Scientist: How does the starting antibody Fv sit on its target, the GTP-dependent dephospho-CoA kinase of Pyrobaculum arsenaticum?

The target sequence is: MTCYKLSRRRDLFAFPYPLTVWRDPPRSVEVVRDFVESYDIRHIYTVGDVVTRNFLEYGLAPTSVAVDEKTRRGIKVEGLGLYKRVIRVNNPPGYITEEAWAAVEEAVEGGVLIKVDGEEDMLSLAFIKLAPPRSVVAYGHYLGALVAIPVDWYRDSILRLFNYLEQCQQKA

The starting design is: VH: EVQLLESGGDLVQPGGSLRLSCAASGFTFSGYAMSWVRQAPGKGLEWVSAISGSGGMTYYADSVKGRFTISRDNSQNTLYLQMNSLRVEDTAVYICAQDWSFFYGYFDYWGQGTLVTVSS VL: DIQMTQSPSSLSASVGDRVTITCRASQGIRSWLAWFQQKPGKAPKSLIYAASHLEDKVPTQFSGSGSGTDFTLTISSLQPEDFATYYCQQYEDYPITFGGGTKVEIK

Predicted structure:
């Protein structure tokens, strides 16, 4: 049973971990493209509607994606119909629920669109934990930057954040 | 709906040249890697070449390296294969294939193919 | 280069038979293996990706299993439309490589 909730040190989850790109699209996506082409990256996972839209639009179609389709009024993400499996999960703010974790386990194999009822941002930690070698996990920073985590370099450092999560309890 | 339509297959003599095209629609073309796969008459599938969504990275099978050039025009949603110094063993149906993602190697959608015949 | 060895190269079977096709990689490829169906004169059709996940609209008599180096495509009850040639394909690394194919014919 794998379920986590944010307990403390929320500031560490907002830290702009490497690689953080302080550029507007399309330039932000171009920086990641140069990286993935230079370092033989085979898989890209995006978490968040804006990041996912930008990657699809500017030439870096992700292997799997997680979106909630409710966090940004007027944002339309074209190309989501090409994902072969749609997995819907409930994920309250500050959680990685059991069903969200299981969805990421499937999604790292590719071709999955995770549609989140709630908030999807914590799923980036699950992707960072579970992604195969030669992967990048990308998500948006709240101050507007693009964060792109190459797991071969930074997985272990980022996973220290699990020290600030608690395992979820079965509710009565 | 994803559609891939190849053209440019023809009869050519050994040593000749030919340019294949693949017109793509139904997806954001620049977001996906593309490949050429070929199948000689009565034979199995052979991957020939791949190109990244941006066109910045290209890969070739050893059997065609130095003779074939893959390219793409993202403004026209078209993939190309320039084939030079053609040999009889290049005779095949050439099939355009769309990669699942940026550069994943799984071919989600396939065209119908265009026949290239190399003979004296 | 990762070589894919597919067996058998051909088989004869009757409608309703259970058919098993195997594919072996020359090195570990995790679960990055696909299966394709091809009928004469037609483009290949994707059946299975990631070793075991059925493509959209693929009938449930098809299933895939395996990881690492050894993989299996199973047709649990062969239908008239399933007489075709089947290919495995690895996508762990370039160059992309296919198995030699298995022709499934009417007995």
């Amino acid at each position: 049973m794998t379920c986590y909730k944010l307990s403390r040190r929320r500031d560490l989850f907002a830290f702009p971990y490497p690689l953080t790109v302080w550029r507007d699209p399309p330039r932000s996506v171009e920086v990641v493209r140069d990286f993935v082409e230079s370092y033989d990256i085979r898989h890209i996972y995006t978490v968040g509607d804006v990041v996912t839209r930008n990657f699809l639009e500017y030439g870096l179609a992700p292997t799997s994606v997680a979106v909630d389709e409710k966090t940004r009024r007027g944002i339309k993400v074209e190309g989501l119909g090409l994902y072969k499996r749609v997995i819907r999960v409930n994920n309250p703010p500050g959680y990685i629920t059991e069903e969200a974790w299981a969805a990421v386990e499937e999604a790292v194999e590719g071709g999955v669109l995770i549609k989140v009822d709630g908030e999807e941002d914590m799923l980036s930690l699950a992707f960072i934990k579970l992604a195969p070698p030669r992967s990048v996990v990308a998500y948006g920073h709240y101050l507007g930057a693009l964060v792109a985590i190459p797991v071969d370099w930074y997985r272990d450092s980022i996973l220290r954040l699990f020290n600030y999560l608690e395992q979820c309890q079965q509710k009565a | 709906e994803v559609q891939l339509l190849e053209s440019g297959g023809d009869l050519v003599q050994p040593g000749g040249s030919l340019r294949l095209s693949c017109a793509a629609s139904g997806f954001t073309f620049s977001g996906y890697a593309m490949s050429w796969v070929r199948q000689a008459p009565g034979k199995g599938l052979e991957w020939v070449s791949a190109i990244s969504g941006s066109g910045g990275m290209t890969y070739y099978a050893d059997s065609v390296k130095g003779r074939f050039t893959i390219s793409r025009d993202n403004s026209q949603n078209t993939l190309y294969l320039q084939m030079n110094s053609l040999r009889v063993e290049d005779t095949a149906v050439y099939i355009c294939a769309q990669d699942w993602s940026f550069f994943y190697g799984y071919f989600d959608y396939w065209g119908q193919g265009t026949l290239v015949t190399v003979s004296s | 280069d990762i070589q894919m060895t597919q067996s058998p190269s051909s088989l004869s079977a009757s409608v309703g038979d259970r058919v098993t096709i195997t594919c072996r990689a020359s090195q570990g490829i995790r679960s990055w293996l696909a299966w394709f169906q091809q009928k004469p004169g037609k483009a290949p059709k994707s059946l299975i990706y990631a070793a075991s996940h059925l493509e959209d609209k693929v009938p449930t008599q098809f299933s895939g299993s395996g990881s690492g180096t050894d993989f299996t495509l199973t047709i649990s009850s062969l239908q008239p439309e399933d007489f075709a040639t089947y290919y495995c394909q690895q996508y762990e690394d370039y160059p992309i490589t296919f198995g030699g194919g298995t022709k499934v014919e009417i007995k």

Colleague: Every structure and binding change here is computed, not measured. Numbering runs sequentially along each chain.

VH F102 rests against target V36, I44 and L60, while VH S52 and S54 hydrogen-bond to target E37. Both chains surround target R42, which forms a salt bridge with VL D93. VL H53 hydrogen-bonds to target R85 and E109. Each trial mutates the parent sequence, meaning the best design so far.

Scientist: Is the VH G31→F variant predicted to be the better binder here?

Colleague: No, it is predicted to be comparable, so glycine stays. Glycine makes a backbone hydrogen bond with target A61. Phenylalanine instead lies against target L56, E57, G59 and A61. The added packing may merely offset the lost bond.

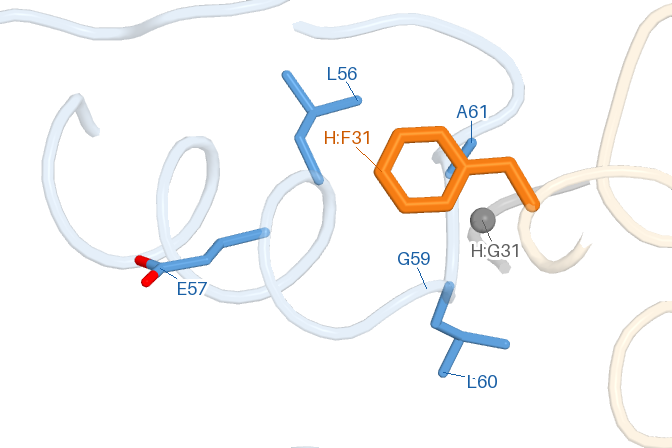
VH G31→F is shown beside target L56, E57, G59 and A61, with the old residue gray, the new one orange and target residues blue. These views use one predicted model apiece and draw its polar contacts as dashes; the discussion ignores those that don't recur across predictions.

Scientist: Does the antibody bind the target better with VH G56→E?

Colleague: No, predicted binding is worse, and the mutation is dropped. Glycine only grazes target E37, whereas glutamate brings a second negative charge close to it. Repulsion is the likely cost.

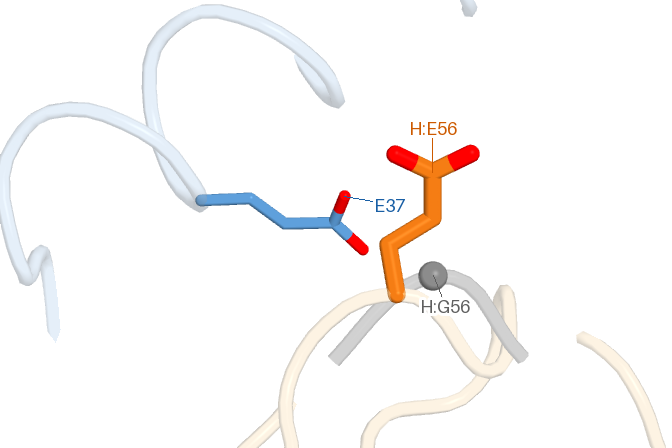
VH G56→E is shown with target E37.

Scientist: What happens to affinity when VH G31→S is introduced?

Colleague: Predicted affinity rises, and serine joins the parent sequence. It keeps the backbone bond to target A61, fits against G59 and A61, and adds hydrogen bonds to the target backbone at L56 and G59. Where phenylalanine trades one interaction for another, a small hydroxyl side chain seems to add to what is already there.

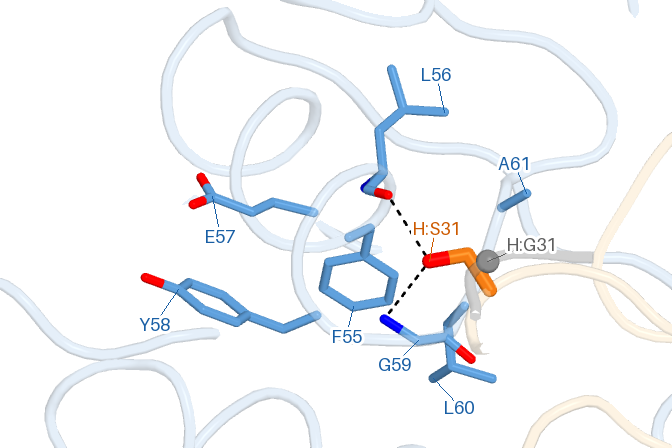
VH G31→S is shown along the target stretch from F55 to A61.

Scientist: Is VH S54→I a neutral change as far as binding goes?

Colleague: No, it is predicted to be detrimental, so serine stays. Both residues touch target R33, but isoleucine can only lean on target E37, where serine donates a hydrogen bond. The backbone bonds from VH S31 and F102 to target A61 also disappear. That carboxylate probably prefers a small polar partner.

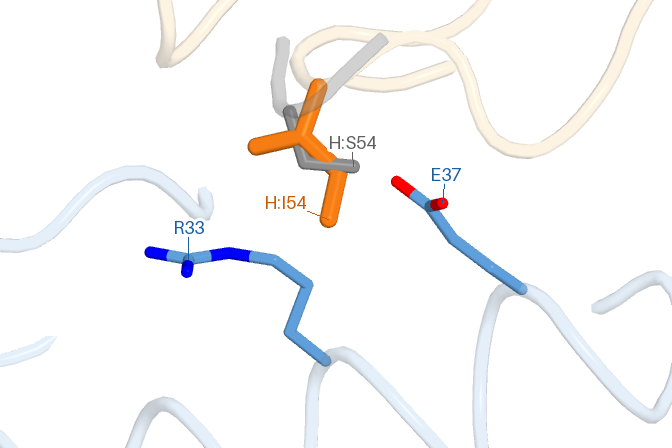
VH S54→I is shown with target R33 and E37.

Scientist: Would the VH F102→N variant bind less well than the parent sequence?

Colleague: Yes, it is expected to bind less well and is set aside. Phenylalanine touches target V36, I41, R42, H43, I44 and L60, while asparagine reaches only L60 and loses the backbone bond to A61. VH F103 and Y104 also lose their bonds to target R42. Asparagine is probably too small and polar for this largely hydrophobic patch.

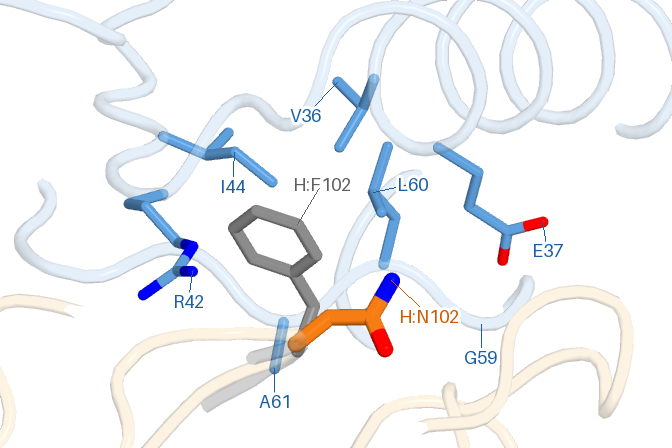
VH F102→N is shown among target V36, R42, I44, L60 and A61.

Scientist: Is the VH F102→H variant predicted to be the better binder?

Colleague: Yes, it is predicted to be better, and it is carried forward. Histidine touches fewer residues and gives up the backbone bond to target A61, but it retains target V36, I44 and L60 and hydrogen-bonds to the backbone of I41. Taken with asparagine, this suggests that polarity helps here provided a ring still fills the space.

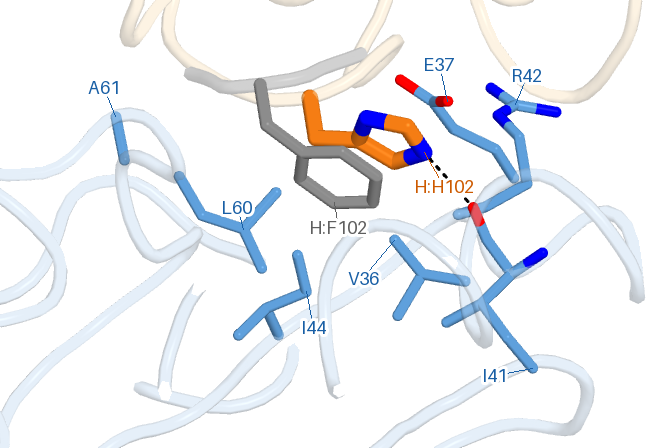
VH F102→H is shown among target V36, I41, I44 and L60.

Scientist: Does the antibody bind better with VL E92→W?

Colleague: No, modelled binding is about the same, and glutamate remains. Either residue bonds to target R42 through its backbone, which may explain the tolerance. Tryptophan adds contact with target P132, but with gains and losses elsewhere, no clear advantage results.

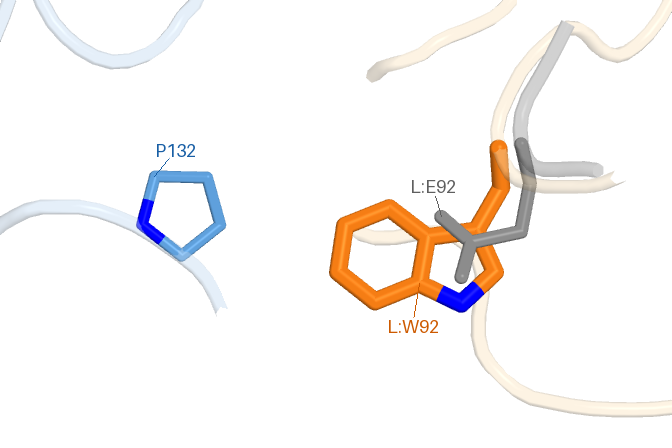
VL E92→W is shown with target P132.

Scientist: What happens to affinity with VH M57→K?

Colleague: Computed affinity rises, so lysine enters the parent sequence. Like methionine, it lies against target E37, and its charged tip adds a salt bridge to target D40. A long, positive side chain plausibly suits this acidic patch.

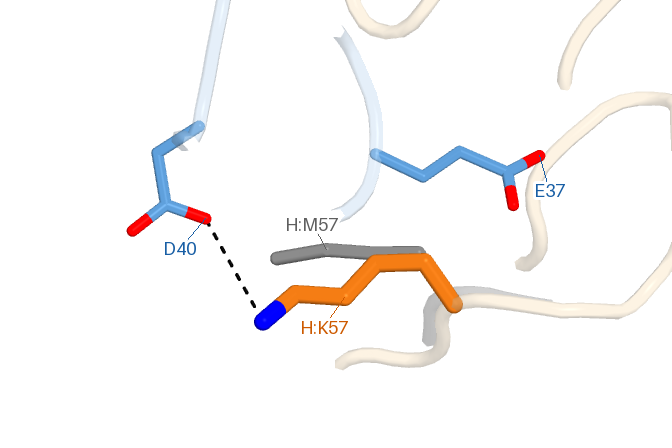
VH M57→K is shown with target E37 and D40.

Scientist: Is VH Q98→E neutral for binding?

Colleague: No, the prediction is that it is detrimental, and it is not kept. Neither residue makes a lasting contact with the target. VL H53 loses its hydrogen bond to target R85, but the contacts offer no clear explanation.

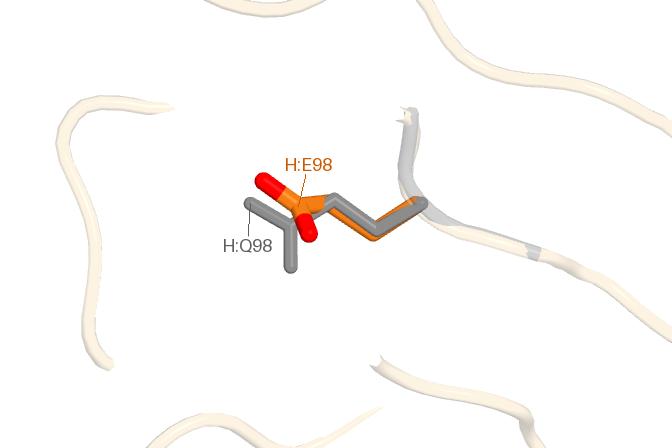
VH Q98→E is shown with no target residue near enough to draw.

Scientist: Would VL H53→W bind less well than the parent sequence?

Colleague: Yes, it is predicted to bind less well, so histidine stays. Histidine hydrogen-bonds to target R85 and E109. Tryptophan spreads across target R85, E106, E109 and V112 but makes neither bond. Covering charged groups without offering them partners is probably a poor exchange.

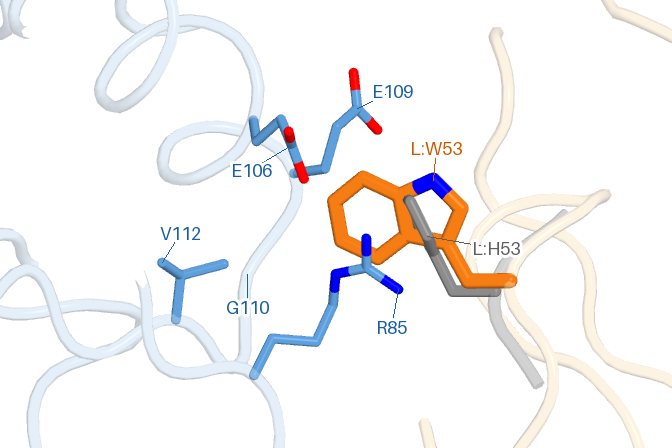
VL H53→W is shown with target R85, E106, E109 and V112.

Scientist: Is the VH Q98→G variant predicted to be the better binder?

Colleague: No, it is predicted to be worse, and the parent sequence stands. Glycine, like glutamine, has no stable target contact, yet nearby VH W100 loses its hold on target T63, L82 and Y83. Removing the side chain may loosen the loop.

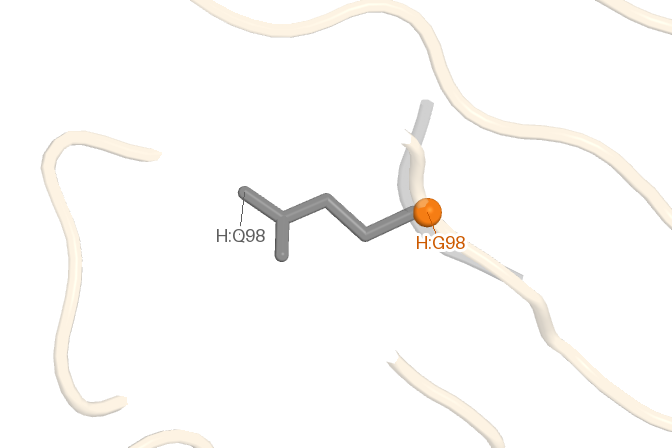
VH Q98→G is shown with no target residue within drawing range.

Scientist: Does the antibody bind better with VH Q98→K?

Colleague: Yes, predicted binding improves, and lysine is kept. It only brushes target L82, where glutamine has no persistent contact. VH Y32 gains contact with target L82 and VL D56 with target K84, while K84 loses its salt bridges to VH D108 and VL E55. Since glutamate and glycine both fare worse, a long, positive side chain may help position the loop, though the contacts do not settle this.

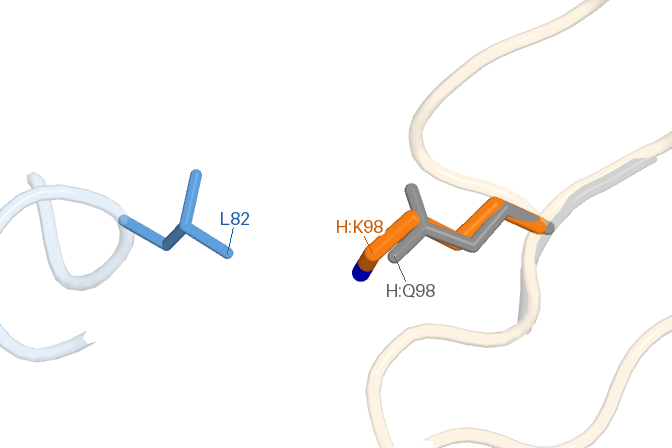
VH Q98→K is shown with target L82.

Scientist: What happens to affinity when VH S101→Y is introduced?

Colleague: Predicted affinity falls, so serine remains. Serine touches target A61, and tyrosine extends that to P62, T63, Y83 and G111. However, VH S31 loses its bond to target G59 and its packing on A61. The larger ring may displace a well-placed neighbour.

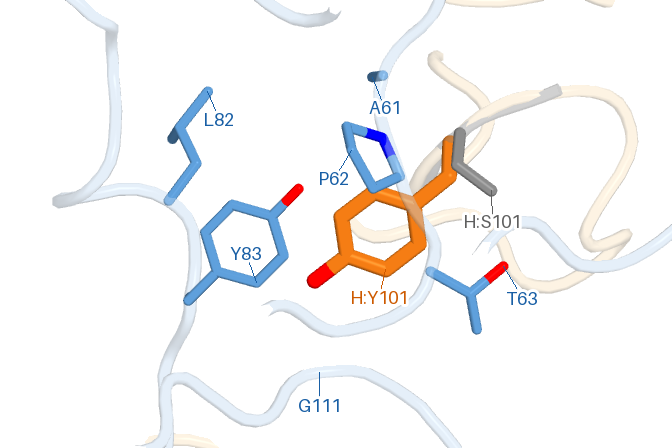
VH S101→Y is shown with target A61, P62, T63, Y83 and G111.

Scientist: Is VH Y32→V a neutral change for binding?

Colleague: No, it is modelled as detrimental and is left out. Tyrosine spans target A61 and L82, whereas valine holds onto neither. Adjacent VH S31 also loses its hydrogen bonds to target L56, G59 and A61, suggesting that the ring braces this loop.

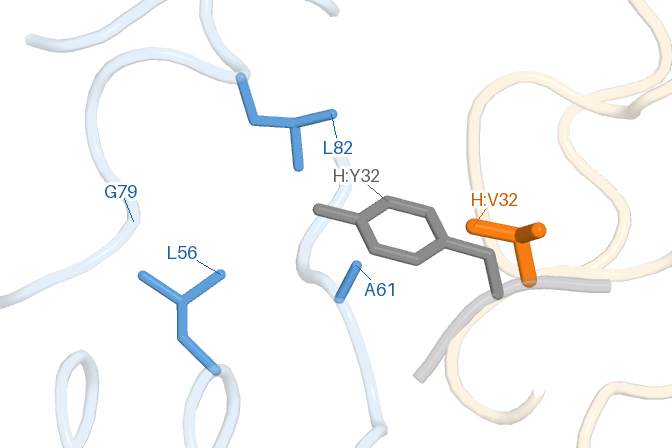
VH Y32→V is shown with target L56, A61, G79 and L82.

Scientist: Which design comes out best overall?

Colleague: It carries VH G31→S + M57→K + Q98→K + F102→H, with VL unchanged. It is predicted to bind far better than the start, and its interface is modelled with confidence.

Its sequence is: VH: EVQLLESGGDLVQPGGSLRLSCAASGFTFSSYAMSWVRQAPGKGLEWVSAISGSGGKTYYADSVKGRFTISRDNSQNTLYLQMNSLRVEDTAVYICAKDWSHFYGYFDYWGQGTLVTVSS VL: DIQMTQSPSSLSASVGDRVTITCRASQGIRSWLAWFQQKPGKAPKSLIYAASHLEDKVPTQFSGSGSGTDFTLTISSLQPEDFATYYCQQYEDYPITFGGGTKVEIK

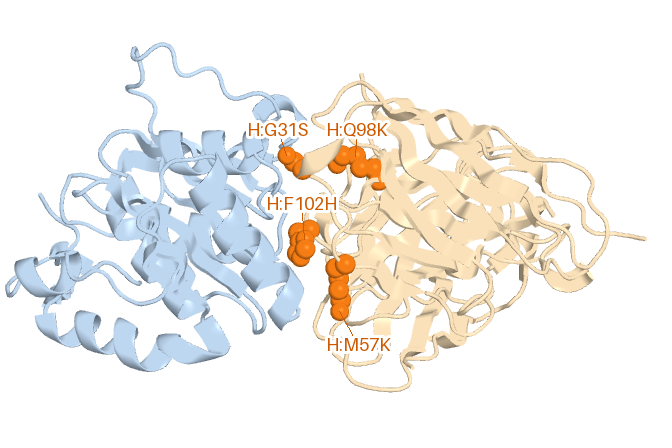
The final complex is shown with the target pale blue, the binder pale orange and the side chains that differ from the start as orange spheres.

Scientist: What does this target want from a binder?

Colleague: The predictions favor a small hydrogen-bonding residue at VH 31 against the target backbone from L56 to A61, supported by an aromatic at VH 32. At VH 102 they favor a ring against target V36, I44 and L60, with histidine the best of those tried. Near target E37 and D40, they favor serine at VH 54 and lysine at VH 57. Lysine also suits VH 98, perhaps indirectly. The final model lacks both the VH K57 salt bridge to target D40 and the VH H102 bond to target I41, so those explanations remain tentative.

Around these positions, VH W100 covers target L82 and Y83, VH Y104 and VL W32 meet target H43, VL H53 bonds to target E109, and VL 91 to 94 surround target R42.

The predictions argue against acidic residues at VH 56 or 98, glycine at VH 98, and losing the rings at VH 32 or 102. They also disfavor bulkier, more hydrophobic replacements at VH 54, VH 101 and VL 53, where extra contact comes with lost hydrogen bonds.